The starting design is a nanobody (VHH) of 125 residues, modelled against a mostly helical patch of protein traK from Halomonadaceae.

Target sequence: MNYSELIEGLKREDEEKAKTYGRYAFLKFRDEIKEALDNGYSAIAIWEHLSESGDMPVKYNQFTVYIRKFITKKL

Starting design: QVQLQESGGGTVQPGGSLKLSCSAAPESSPRIYSMGWFRQAPGQEREFVAGISRVLRIAYYADSVKGRFTISRDNAMNAVYLQMNSVKAEDTAVYYCAANTEPRSVRSESSYAYWGQGTQVTVSS

Structure prediction before any mutation:
């Protein structure tokens, strides 16, 4: 195994861990995010606020995917 | 276990002002997330008045008090305040401070596990 293959393997592991933490962080705040959206706050403003406090370790695009998956879609 | 202490209730004339305070014991401080105020008039269900979360710092108000009441929070003191201005007879009620320890809906009564004993506000001529 060369260094390039090792580095790519470590990147994939890090990405899967980040996804797990990001989904957990979103679900922890899911009800408050929904309430803010229902009261006229934009998704970008909510994401900026949670990111500044260190509570939302996800990129904005992934945050909007989670909104569609866990808030606007029925379970 | 979160213990909440309200203060500041009393009698006020219509159009007047009153400030309610609520604080939690210092050992509760790291666990408190949202704090809010609810009120209950005799023979009525308890209703949401105002609330504020720790992280989003969004303040929510019942439509009946918007523009007249202001909620503020001191995170270091784990205290919440309700400034009541331009009070009306319909504001007469027992006011309850409430808190939760998880990020839940701020407006919903069921989001709050911990409640104060209440403080009476009476608006009379």
């Amino acid at each position: 195994m060369n260094y390039s293959e090792l580095i790519e393997g470590l990147k994939r592991e890090d990405e899967e861990k980040a996804k797990t933490y990001g989904r957990y962080a979103f679900l922890k705040f899911r009800d408050e995010i929904k309430e803010a959206l229902d009261n006229g706050y934009s998704a970008i403003a909510i994401w900026e606020h949670l990111s500044e406090s260190g509570d939302m370790p996800v990129k904005y695009n992934q945050f909007t995917v989670y909104i569609r998956k866990f808030i606007t879609k029925k379970l | 276990q979160v213990q909440l202490q309200e203060s500041g209730g009393g009698t006020v004339q219509p159009g007047g002002s009153l400030k309610l305070s609520c604080s939690a014991a210092p050992e509760s401080s790291p666990r408190i997330y949202s704090m809010g105020w609810f009120r209950q008039a005799p023979g009525q269900e308890r209703e949401f008045v105002a609330g504020i979360s720790r992280v989003l710092r969004i303040a929510y108000y019942a439509d009946s008090v918007k523009g007249r009441f202001t909620i503020s929070r001191d995170n270091a003191m784990n205290a919440v305040y309700l400034q009541m201005n331009s009070v009306k007879a319909e504001d007469t009620a027992v006011y309850y401070c409430a808190a939760n320890t998880e990020p839940r809906s701020v407006r919903s009564e069921s989001s709050y596990a911990y409640w104060g004993q209440g403080t009476q506000v009476t608006v009379s001529s």

None of these binders has been made or assayed, so all structures and binding effects are predictions. Numbering is sequential along each chain and follows no antibody scheme.

In the binder's CDR1, Y33 rests against target F29 and hydrogen-bonds to target E32. In CDR2, S53 also bonds to E32, while V55, L56, I58 and Y60 together cover target F29, E32, E35, N39, Y41 and L50. In CDR3, P103 lies against target K28 and F29, and the backbones of V106 and R107 hydrogen-bond to target E35. Each mutant is made from the running best, initially this design, and all substitutions are in the binder.

## Mutant 1: S105T

What S105T does to predicted binding is leave it about as it is. In CDR3, S105 only grazes target D31 and E35. Threonine, with its extra methyl group, sits against both, but the closer fit brings no clear gain and is not kept.

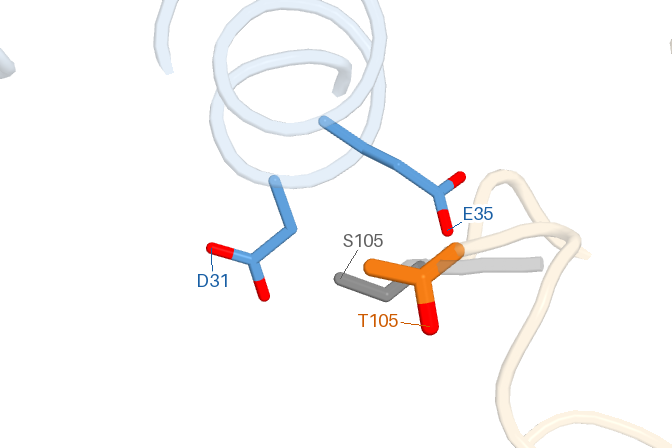
S105T beside target D31 and E35, with the old side chain in gray, the new one in orange and target residues in blue. The close-ups each come from a single predicted structure, whose polar contacts are dashed; the text goes by what most predictions agree on, which may be fewer bonds.

## Mutant 2: S105D

Following S105D, the complex shows greatly impaired predicted binding, and the binder can no longer be placed reliably. Aspartate would put a negative charge where serine sits beside target D31 and E35, so repulsion is a reasonable inference.

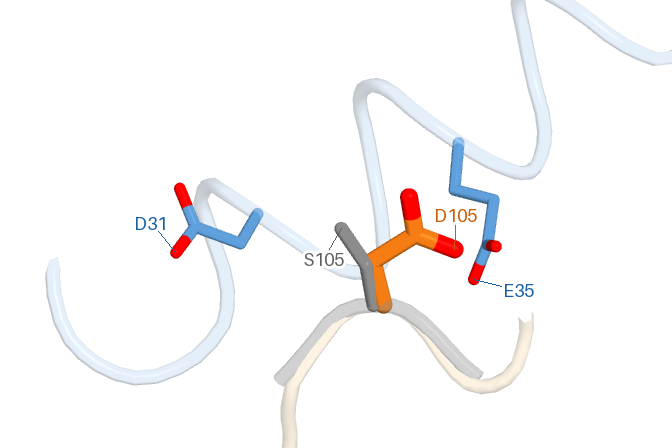
S105D laid onto the earlier pose, with target D31 and E35.

## Mutant 3: R107E

If the binder takes on R107E, its engagement with the target is expected to be severely impaired. R107 in CDR3 leans on target E35 and bonds to it through the backbone. The mutant has no dependable pose, but glutamate would plausibly be repelled by that acidic neighbour.

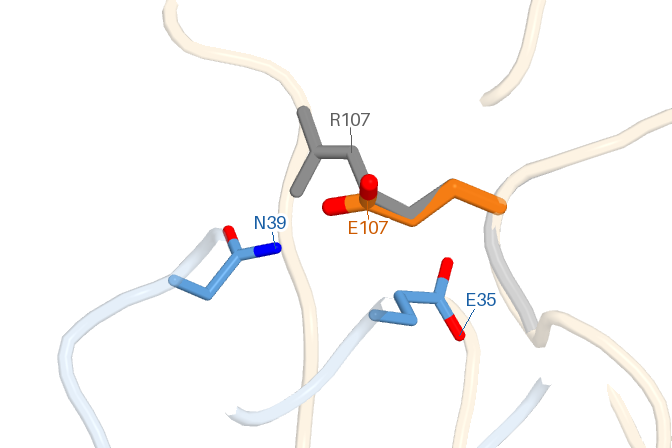
R107E laid onto the earlier pose, with target E35 and N39.

## Mutant 4: V55I+S108R

Predicted binding, given V55I+S108R, drops sharply. V55 in CDR2 touches target F29, whereas S108 in CDR3 has no steady partner. The mutant's placement is too uncertain to show new contacts, and neither substitution can be blamed alone.

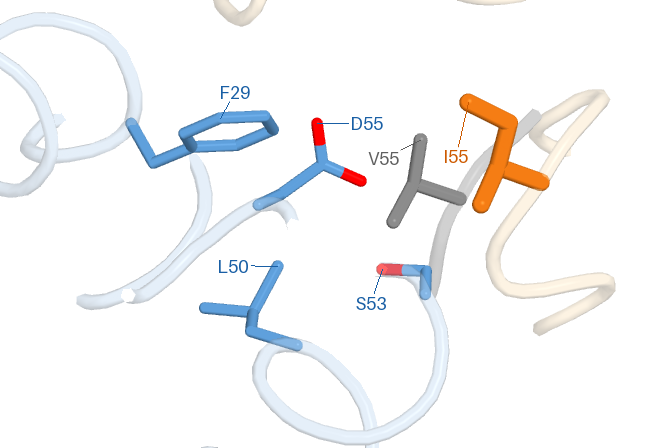
V55I laid onto the earlier pose, with target F29, L50, S53 and D55.

## Mutant 5: Y33S+Y60F+R107M

As a variant of the running best, Y33S+Y60F+R107M is predicted to be about equally effective. S33 gives up tyrosine's contact with target F29 and its hydrogen bond to E32. F60 keeps target E35 and N39 and adds A36, while the backbone of binder A59 gains a bond to target Y41. M107 retains the backbone bond to E35, which evidently does not require arginine. Gains and losses may cancel, and the starting design stays.

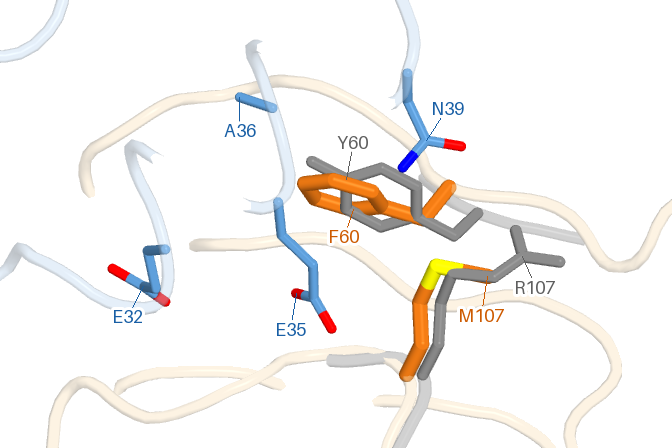
Y60F and R107M with target E32, E35, A36 and N39.

## Mutant 6: P30V

What P30V does to modelled binding is strengthen it greatly. Neither proline nor valine at this CDR1 position makes steady contact with the target, so direct contacts do not explain the gain. Elsewhere, binder R57 comes to rest on target H49. Proline restricts the backbone, and replacing it may let the loops settle more favorably. This mutant becomes the running best.

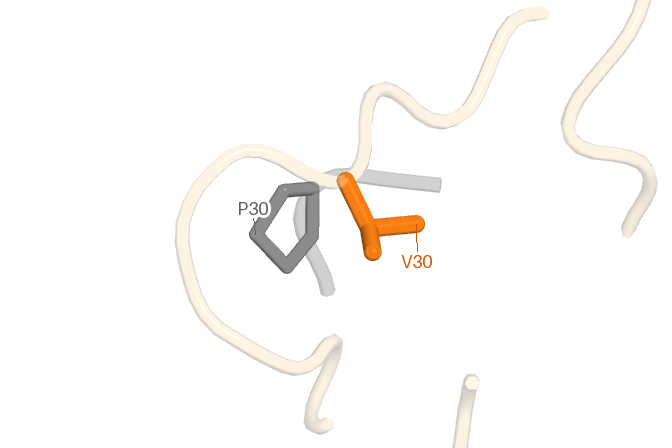
P30V, with no target residue close enough to be drawn.

## Mutant 7: V106E

Following V106E, the complex shows much poorer computed binding. V106 holds target E35 through its backbone, and the mutant finds no convincing pose. Glutamate has the same backbone groups, so the likely trouble is its charged side chain near an acidic surface.

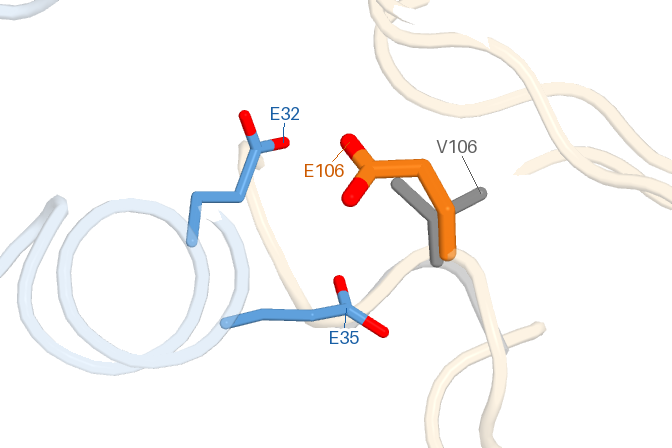
V106E laid onto the earlier pose, with target E32 and E35.

## Mutant 8: S34N+S105D

With S34N+S105D, engagement with the target is expected to be heavily impaired. In the running best, S34 of CDR1 hydrogen-bonds to target E32, but N34 has no lasting contact. D105 brings a like charge close to target D31, and binder V55 shifts from target F29 to H49 and L50. The result agrees with S105D alone, leaving the cost of S34N unknown.

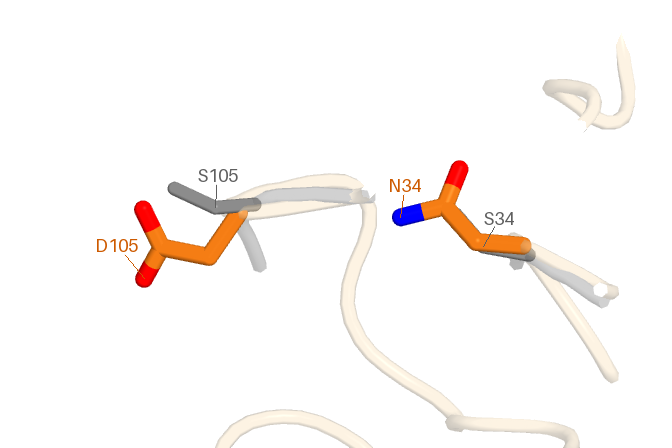
S105D and S34N, with the old binder laid onto the new pose and no target residue close enough to be drawn.

## Mutant 9: R57S

Predicted binding, given R57S, drops steeply. R57 in CDR2 lies along target H49 and forms a salt bridge with target E52. Serine, short and neutral, scarcely reaches H49 and loses the bridge. Binder Y60 also loses a hydrogen bond to the backbone of target A36. Arginine's reach and charge probably both matter.

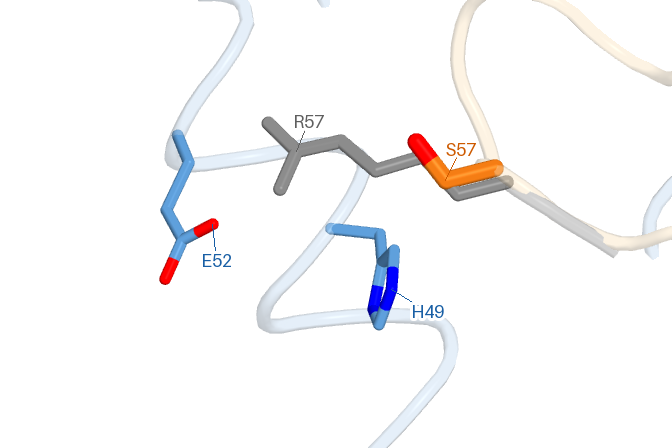
R57S with target H49 and E52.

## Mutant 10: I58F+R104K+S105T

As a variant of the running best, I58F+R104K+S105T is a stronger binder in the prediction. Where I58 meets only target Y41, the phenylalanine ring spreads across A36, Y41, A45, I46 and H49, a largely nonpolar surface. K104 keeps only a glancing contact with target E32, and T105 fits against D31 and E35.

The backbones of binder L56 and A59 gain bonds to target H49 and Y41, though binder Y60 loses its bond to A36. No single substitution can take the credit, and all three enter the running best.

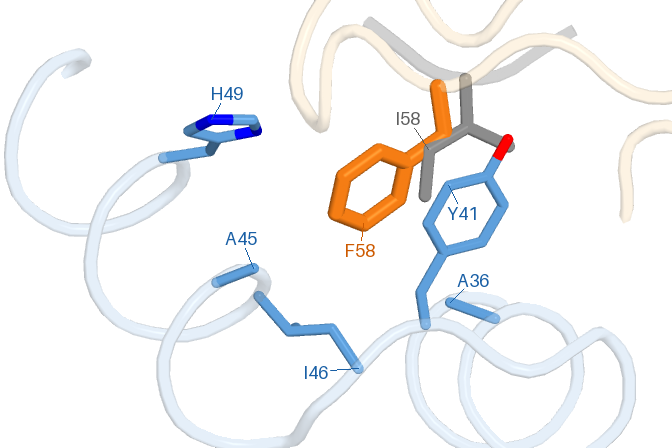
I58F with target A36, Y41, A45, I46 and H49.

## Mutant 11: L56F+K104R+R107Y

What L56F+K104R+R107Y does to predicted binding is weaken it greatly. L56 sits against target F29, E32 and L50, whereas F56 keeps E32 but moves onto A36, Y41, I46 and H49. Neither R104 nor Y107 holds the target steadily, so the bonds from position 107 to target E35 and N39 disappear. The salt bridge of binder R57 goes too. The larger ring may displace the binder, but its effect is not isolated.

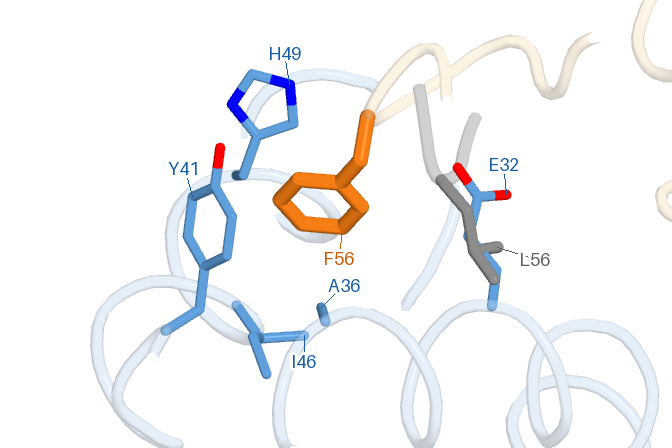
L56F with target E32, A36, Y41, I46 and H49, the old binder laid onto the new pose.

## Mutant 12: Y33N+S34I

Following Y33N+S34I, the complex shows impaired modelled binding. Y33 hydrogen-bonds to target K28 and rests on F29, and asparagine trades both for a bond to target E32. Position 34 only brushes E32 before and after. Binder R31 also loses a salt bridge with target D55, suggesting a looser hold by CDR1.

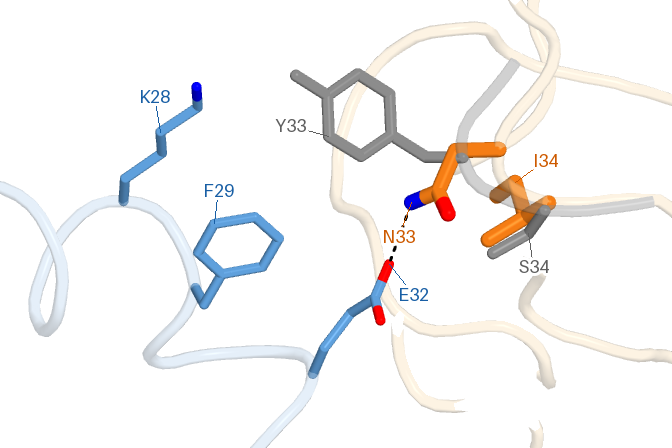
Y33N and S34I with target K28, F29 and E32.

## Mutant 13: F58I+R107S

If the binder takes on F58I+R107S, its engagement is expected to be enhanced. The restored I58 touches only target Y41, and the backbone bonds of binder L56 and A59 go. S107 loses arginine's bond to target N39, but keeps the backbone bond to E35 and adds one from its hydroxyl, a good partner for a carboxylate.

Binder L56 now reaches target I46, and binder Y60 regains its bond to A36. The broader contact of F58 is thus dispensable in this combination. Both substitutions are carried forward, their separate contributions unknown.

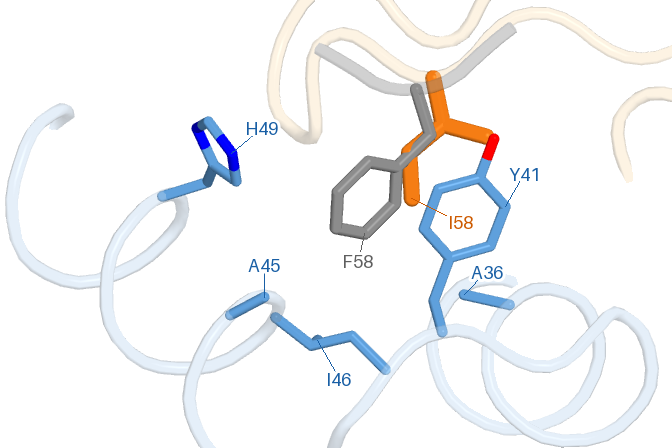
F58I with target A36, Y41, A45, I46 and H49.

## Mutant 14: T105N

Computed binding, given T105N, drops markedly. Both residues lie against target E35, so the local contact does not explain the loss. Farther away, binder S53 loses its bond to target E32, and binder Y33 and R57 no longer rest on target K28 and H49, respectively. The longer amide side chain may shift how the binder sits.

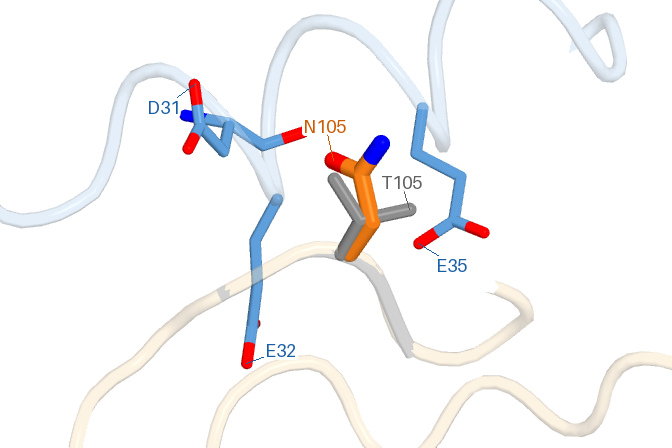
T105N with target D31, E32 and E35.

## Mutant 15: Y33D

As a variant of the running best, Y33D is predicted to be a weaker binder. Aspartate loses tyrosine's contacts with target K28 and F29 and places a negative charge near E32. Binder R31 and S53 also lose their links to target D55 and E32. Repulsion and the missing ring probably both contribute, although Y33S is tolerated in mutant 5's combination.

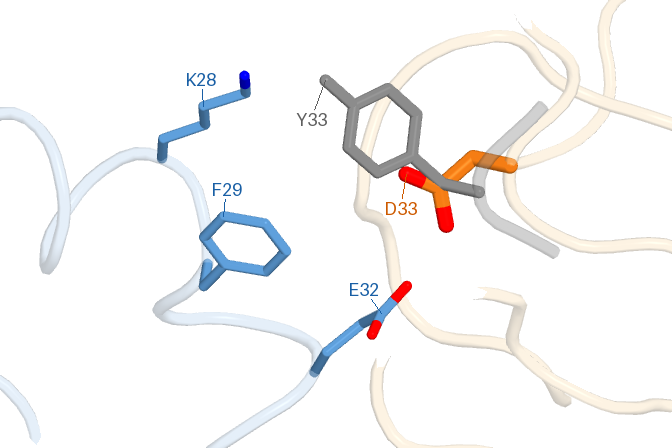
Y33D with target K28, F29 and E32.

## Mutant 16: S34R

What S34R does to predicted binding is weaken it severely. The small S34 hydrogen-bonds to target E32, and with arginine no trustworthy pose emerges. A positive charge should suit an acidic neighbour, so a lack of room is the likelier explanation.

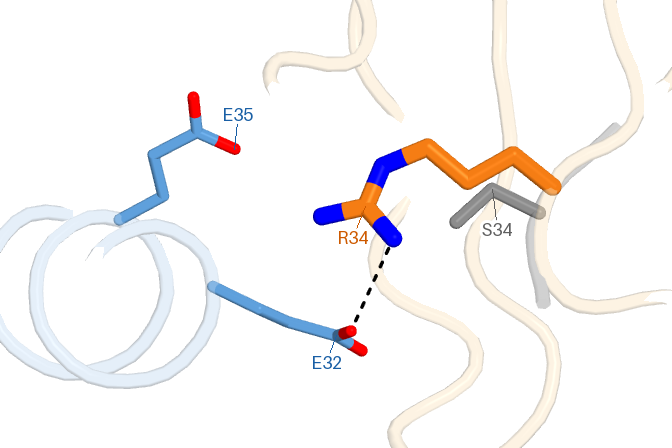
S34R laid onto the earlier pose, with target E32 and E35.

## Mutant 17: L56S+I58T+Y60F

Following L56S+I58T+Y60F, the complex shows impaired predicted binding. S56 bonds to target E32 and, through its backbone, to H49, keeping L50 but losing I46. T58 touches target A36 as well as Y41. F60 keeps tyrosine's neighbours but lacks the hydroxyl that bonds to A36, and binder S34 loses its bond to E32. The new polar contacts apparently do not repay these losses and the reduced nonpolar bulk, so the running best stands.

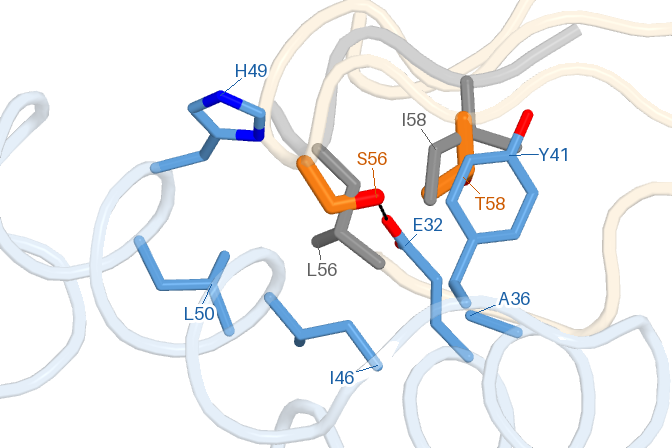
L56S and I58T with target E32, A36, Y41, I46, H49 and L50.

## What this target wants from a binder

The overall best is mutant 13, which differs from the start by P30V+R104K+S105T+R107S. It is predicted to bind far better than the starting design, and its interface is modelled with confidence.

Final design: QVQLQESGGGTVQPGGSLKLSCSAAPESSVRIYSMGWFRQAPGQEREFVAGISRVLRIAYYADSVKGRFTISRDNAMNAVYLQMNSVKAEDTAVYYCAANTEPKTVSSESSYAYWGQGTQVTVSS

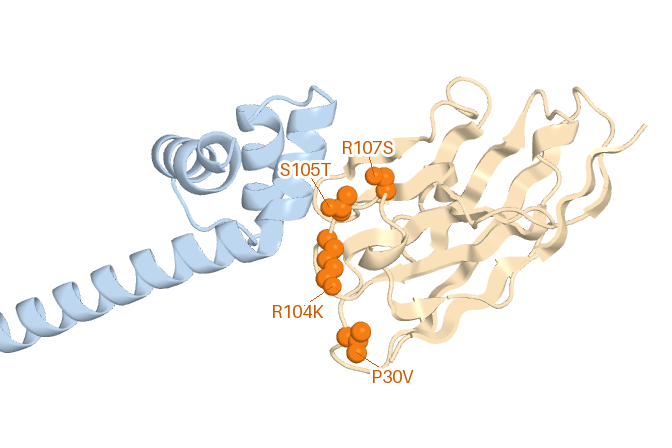
The final complex, with the target in pale blue, the binder in pale orange and side chains that differ from the start as orange spheres.

The predictions favor small hydroxyl side chains and backbone hydrogen bonds against the target's acidic helix. Binder S34 and S53 bond to target E32, while T105, the backbone of V106, and S107 engage target E35. Arginines suit binder positions 31 and 57, where they reach target D55 and E52, with the direct evidence coming from position 57.

They also favor nonpolar and aromatic cover around these bonds. Binder Y33, V55 and P103 gather on target F29, L56 meets target I46 and L50, I58 meets target Y41, and Y60 lies across target E35, A36 and N39. Position 58 accommodates phenylalanine as well as isoleucine. At position 30, valine is strongly preferred to proline despite making no steady contact.

The predictions argue against acidic residues at binder positions 33, 105, 106 and 107, against arginine at 34 or asparagine at 105, and against shortening R57 to serine. Replacing V55 or L56 also fares poorly, though only combinations test this. Above all, they favor keeping negative charge away from target D31, E32 and E35 and meeting that patch with compact hydrogen-bond donors.